A phenylalanine on a β-strand, with arginines and small hydrophobic side chains nearby, marks this site on an EF-Tu-like domain-containing protein from Actinoallomurus. The binder is a nanobody, numbered sequentially along its chain. Every structure here is computed, and every change in binding is a prediction, not a measurement.

Target: MSTHDFHFVVERVFGIAGRGTVAVGTLVSGQVTSGDTVCLHTDAGIVRVDDVWVELTGAGTDRLALLFRGLTKEDLLPGTIVRSCRD

Starting nanobody: QVQLQESGGGLVQAGGSLRLSCTVSGRIFGGDLMGWFRQAAGKGREFVAAMYWDGSSAYHTDSVKGRFTISKDSAKNTMYLQMNSLKPEDTAVYYCAHNPRGDSMNVDDPSINWGQGTQVTVSS

Predicted complex (target, then binder):
């Protein structure tokens, strides 16, 4: 279940063939759970992405890794903002 | 250019634990990727876990999540794989990997520097 205030900034990305693209970055606020839908805020607009997988980096850290199965590293640039999808 | 040396493999009973080490000779930068792959007999080399060297985050493949933990000791220039609750299916040669480009852990990426491997055998 996604949160209303999730805010994450992509810093680095790497691809794993057959798995997808891992984005590593800073959790600014809120939280996210594996299976959630999130929204990428890009210069070209907002992109909705389903079924994000989360790797927790430990209690109390502001660092996350998110796996995006349907994206390539060219789809995710450093600086991309990832948020809850607003209604 | 770095050289990688794995150690810590061996024979262990199911349910047991091992810690693998990968000592790196040469300079590793914070944006470099370090990781572990494994290759079971008759299978291709598969991704296990990776981290950026600055410790900013780690990613583990689903089949080992919760049981294996990638970590490092920067002072010793060494990466670790703590392997708990081992299963016979974890039997493989384990390879450490270093990608100075920091942009993939694809087994076919020519930028990856590989260690020579260490055997882990888990008996039932």

At the start, the binder's Leu33, Ala50, Tyr52 and Met105 surround the target's Phe14. Each round edits the template, the best design so far.

Round 1 combines G31P in CDR1 with S104T and M105E in CDR3, and scores far below the template. The binder's Gly31 and Ser104 only graze the target, but Met105 lies against target Phe14 and hydrogen-bonds to Gly15, backbone to backbone. A charge probably suits that aromatic neighbor poorly, though the variant has no reliable pose and the edits cannot be separated.

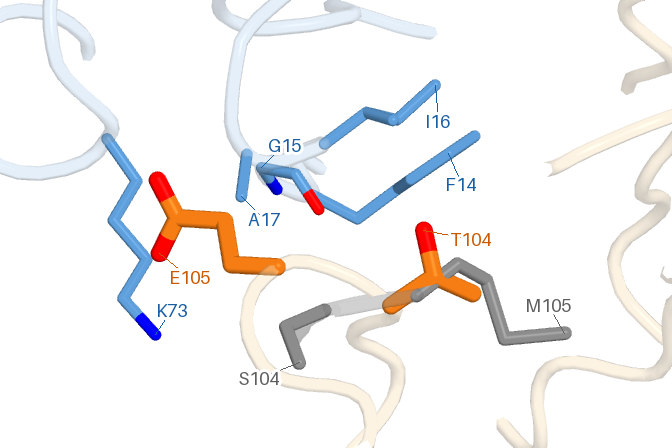
M105E and S104T laid onto the earlier pose near target Phe14, Gly15 and Lys73, with old side chains gray, new ones orange and target residues blue. Each close-up shows one of several predicted models, with close polar atoms joined by dashes; the text counts only contacts that most of the models share.

Round 2 tries D54N, Y59H and S104K, and also lands far below. In CDR2, Asp54 gives up the charge behind its salt bridge to target Arg12, and Tyr59 gives up the ring that covers target Ile16, Val22 and Leu67. The new complex is too uncertain to single out a cause.

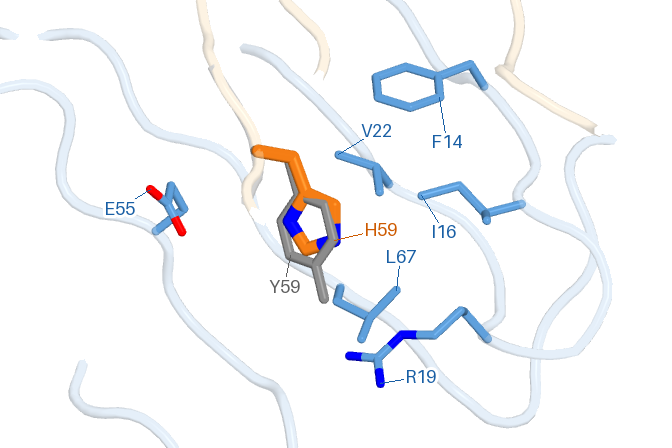
Y59H laid onto the earlier pose, with target Ile16, Val22, Glu55 and Leu67.

With N106H in round 3, the design scores below the template. The binder's Asn106 rests against Ala17 in a target loop and hydrogen-bonds to its backbone. A larger ring may not fit that geometry, but no dependable pose emerges to check this.

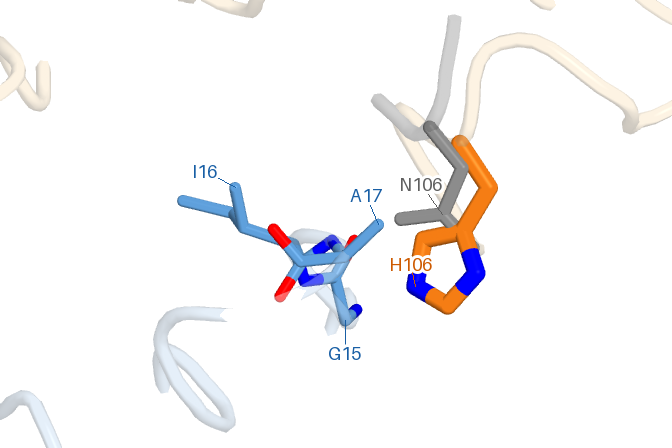
N106H beside target Gly15, Ile16 and Ala17.

Round 4, Y52S, falls far below. The binder's Tyr52 spans target Arg12, Phe14 and Val24 and hydrogen-bonds to the Val13 backbone. Serine keeps a hydroxyl but presumably lacks the reach and surface for either job, and its placement is unresolved.

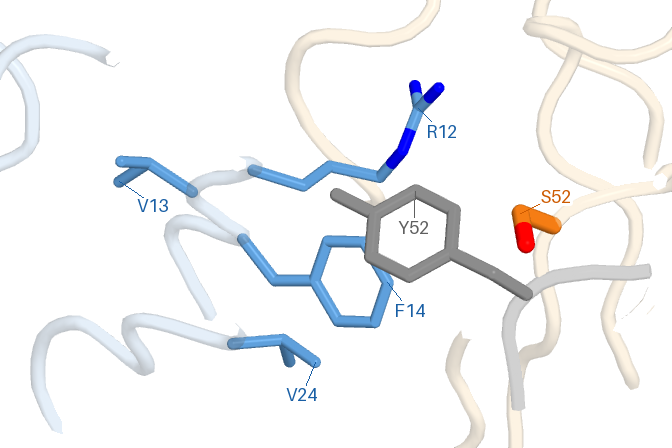
Y52S with target Arg12, Val13, Phe14 and Val24.

S57E, in round 5, scores above the template. The binder's Ser57 touches target Val24 and Thr57. Glutamate keeps both, extends to Arg63 and Leu64, and forms a salt bridge with Arg63. These gains apparently outweigh the nearby like charge of target Glu11 and the loss of backbone hydrogen bonds from binder Ser56 and Asp103. S57E joins the template.

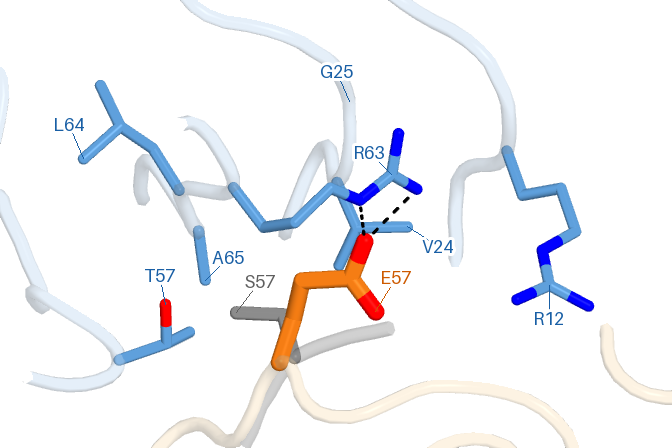
S57E among target Val24, Thr57, Arg63 and Leu64.

Round 6 brings L33F, D54Y and Y59R, and ends far below. The edits enlarge a side chain against target Phe14, remove the acid paired with target Arg12, and put a positive charge over target Ile16, Val22 and Leu67. Any could be responsible, and the model offers no trustworthy arrangement.

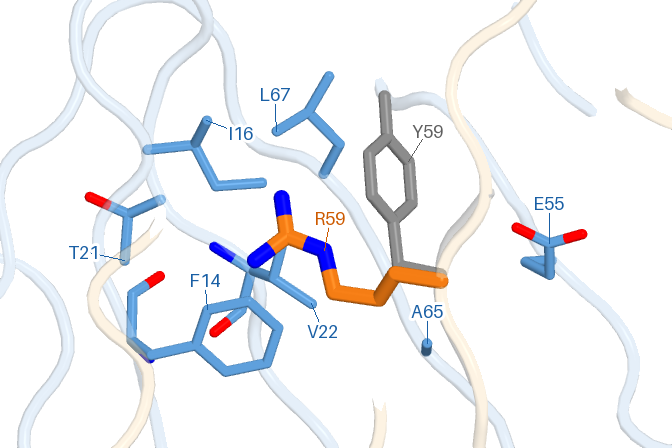
Y59R laid onto the earlier pose, with target Ile16, Val22, Glu55 and Leu67.

In round 7, Y59H alone scores far below the template. Histidine has less surface than tyrosine to offer target Ile16, Val22 and Leu67, which may matter in this background. With the pose uncertain, there are no new contacts to explain the drop.

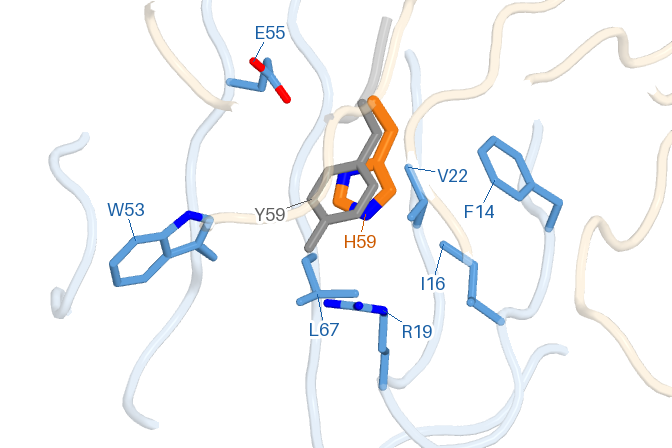
Y59H laid onto the earlier pose, near target Ile16, Arg19, Val22, Glu55 and Leu67.

Round 8 makes D103Y, and the result is far below. The binder's Asp103 lies against Lys73 in a target helix and pairs its backbone with target Gly15. Tyrosine removes a complementary charge and adds bulk that could displace CDR3, although the variant cannot be placed reliably.

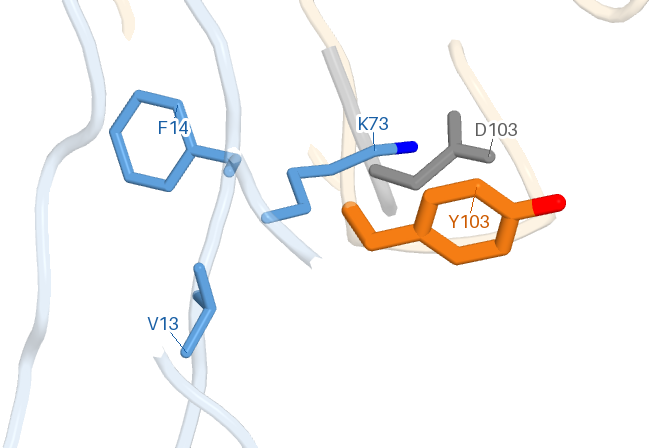
D103Y near target Val13, Phe14 and Lys73.

Y52H, E57Y and Y59N together put round 9 far below the template. They replace both CDR2 tyrosines that cover the target's strands and remove the acid facing target Arg63. No clear binding mode remains, so their separate costs are unknown.

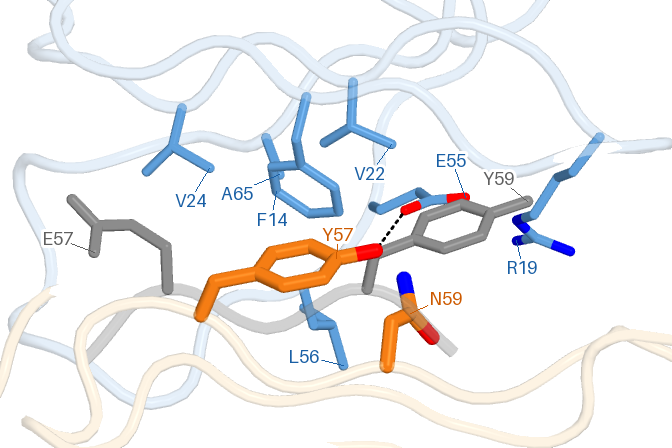
E57Y and Y59N with target Val22, Val24, Glu55 and Ala65.

Round 10, Y59E, scores about level with the template. Glutamate keeps target Val22, leaves Ile16 and Leu67, and gains a salt bridge to Arg19, but sits near the like charge of Glu55. The binder's His60 loses its contacts with target Glu55, while binder Ala58 picks up a backbone hydrogen bond to target Leu56. Gains and losses seem to cancel, and the template keeps Tyr59.

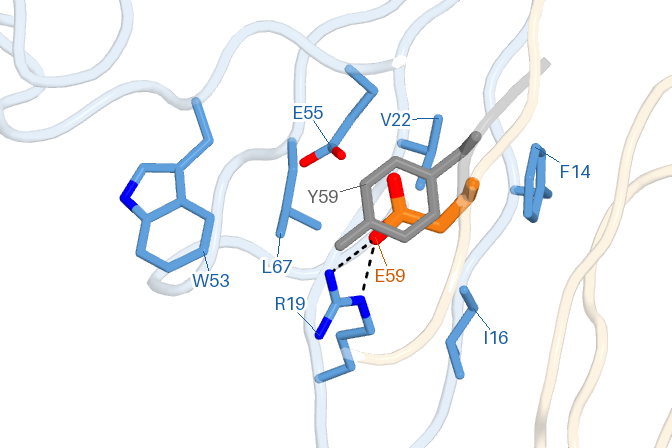
Y59E among target Ile16, Arg19, Val22, Glu55 and Leu67.

Round 11 tests S56V and comes out above. The binder's Ser56 only brushes target Thr57 and Arg63, whereas valine packs against both. Its branched hydrocarbon probably fills space along their nonpolar portions. This edit is carried forward.

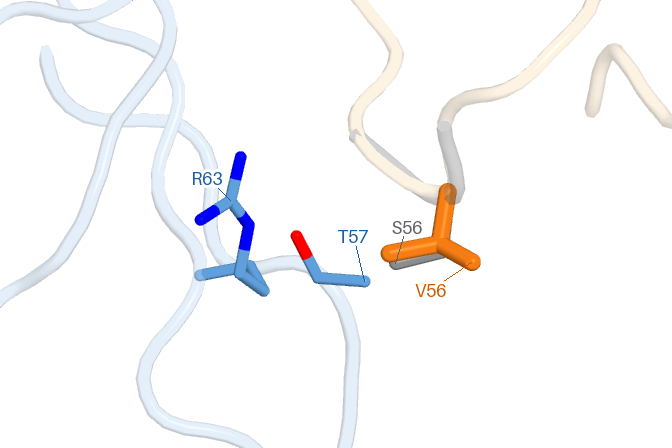
S56V beside target Thr57 and Arg63.

Y52T takes round 12 far below the template. Threonine has one more methyl than serine, yet is likely still too short to span target Arg12, Phe14 and Val24 or reach the Val13 backbone as tyrosine does. Its pose is in doubt.

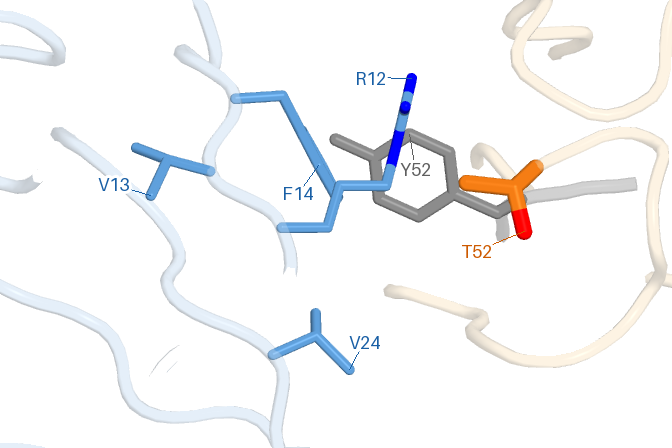
Y52T with target Arg12, Val13, Phe14 and Val24.

Round 13 groups G31H, A58Q and S104D, and scores below. All three binder positions start with only glancing contacts. His31 stays marginal, Gln58 makes a backbone hydrogen bond to target Thr57, and Asp104 meets target Gly15 and forms a salt bridge with Lys73. Binder Asp62 also pairs with target Arg19. However, binder Val56 loses target Thr57, binder Glu57 loses target Leu64, and binder His60 loses a backbone hydrogen bond to target Glu55. Loosening along this stretch may cost more than the salt bridges return.

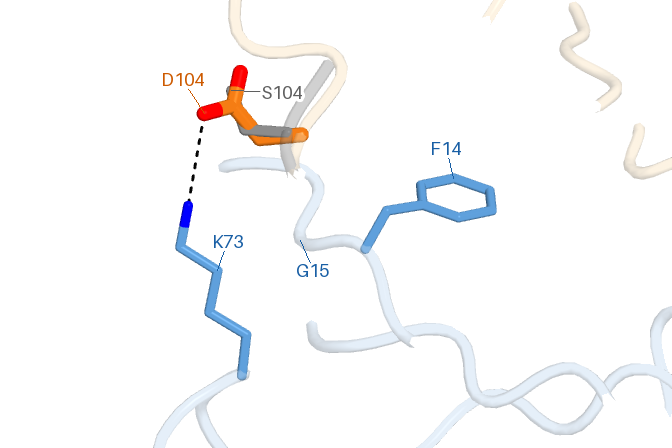
S104D near target Phe14, Gly15 and Lys73.

Round 14 introduces Y52P and drops far below. Proline has neither the aromatic face that meets target Phe14 nor the hydroxyl for the Val13 backbone, and it may distort CDR2. Like serine and threonine here, it yields no credible pose.

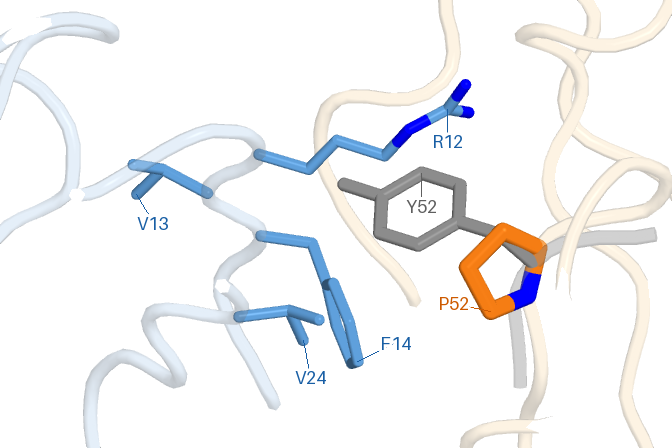
Y52P with target Arg12, Val13, Phe14 and Val24.

Round 15 combines V56I, Y59H and N106D, and scores above the template. The binder's Ile56 keeps valine's contacts with target Thr57 and Arg63. Asp106, close to asparagine in shape, retains the hydrogen bond to the target's Ala17 backbone and adds packing on Ile16. His59 leaves target Ile16 but keeps Val22 and Leu67, and hydrogen-bonds to Arg19 and Glu55. Nearby, binder Asp62 gains a salt bridge to target Arg19, and binder Lys65 a hydrogen bond to the target's Val54 backbone.

This polar network may contribute, but no edit can take the credit alone. Y59H scored far below in round 7, with serine at 56 and asparagine at 106, so its effect appears to depend on the other positions. All three edits enter the template.

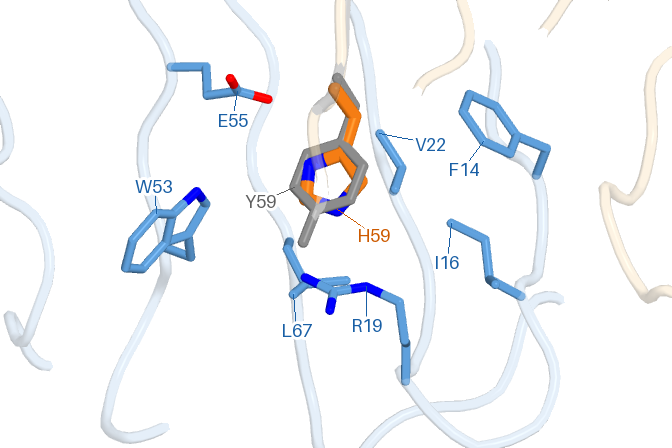
Y59H among target Ile16, Arg19, Val22, Glu55 and Leu67.

G30S, E57A and H59Y leave round 16 far below. The binder's Ser30 gains a backbone hydrogen bond to target Arg12, which glycine only skimmed. Tyr59 recovers target Ile16 but lacks histidine's hydrogen bonds to Arg19 and Glu55. Ala57 keeps only target Val24, losing Leu64 and the Arg63 salt bridge, and binder Ile56 shifts from target Thr57 and Arg63 to Arg12. Losing the hold on Arg63 is a plausible cause, though it is not isolated.

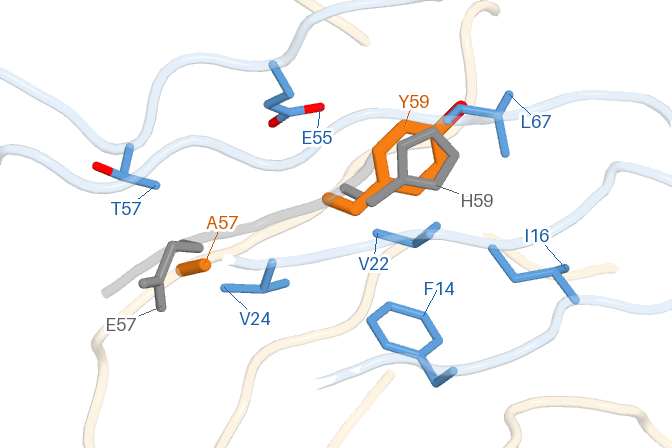
H59Y and E57A with target Ile16, Val22, Val24, Glu55 and Thr57.

The best design is that of round 15, carrying S56I, S57E, Y59H and N106D relative to the start. It scores far above the starting nanobody, and its interface is predicted with confidence.

Final nanobody: QVQLQESGGGLVQAGGSLRLSCTVSGRIFGGDLMGWFRQAAGKGREFVAAMYWDGIEAHHTDSVKGRFTISKDSAKNTMYLQMNSLKPEDTAVYYCAHNPRGDSMDVDDPSINWGQGTQVTVSS

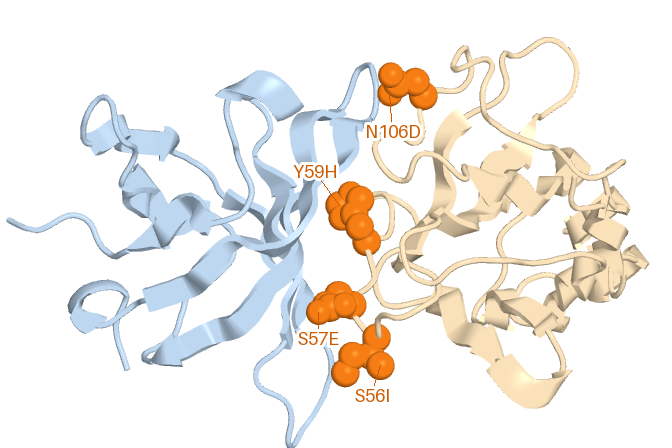
The whole final complex, with the target pale blue, the binder pale orange and side chains that differ from the start as orange spheres.

For this target, the predictions favor keeping Phe14 enclosed by the binder's Leu33, Ala50, Met105 and Tyr52, whose ring and hydroxyl serine, threonine and proline all fail to replace. Target Arg63 is best met by a branched hydrophobic residue at binder position 56 and glutamate at 57. The best design also keeps Asp54 against target Arg12, though that position is never tested alone.

Binder position 59 lies between the target's hydrophobic Val22 and Leu67 and its charged Arg19 and Glu55. Tyrosine and glutamate fare similarly there, while histidine is favored only in the design with Ile56 and Asp106. In CDR3, the predictions favor backbone pairing with target Gly15, aspartate at 103 beside target Lys73, and a compact asparagine or aspartate at 106 against target Ala17. They argue against rings at 103 or 106, shrinking Tyr52, and trading close CDR2 packing for extra salt bridges.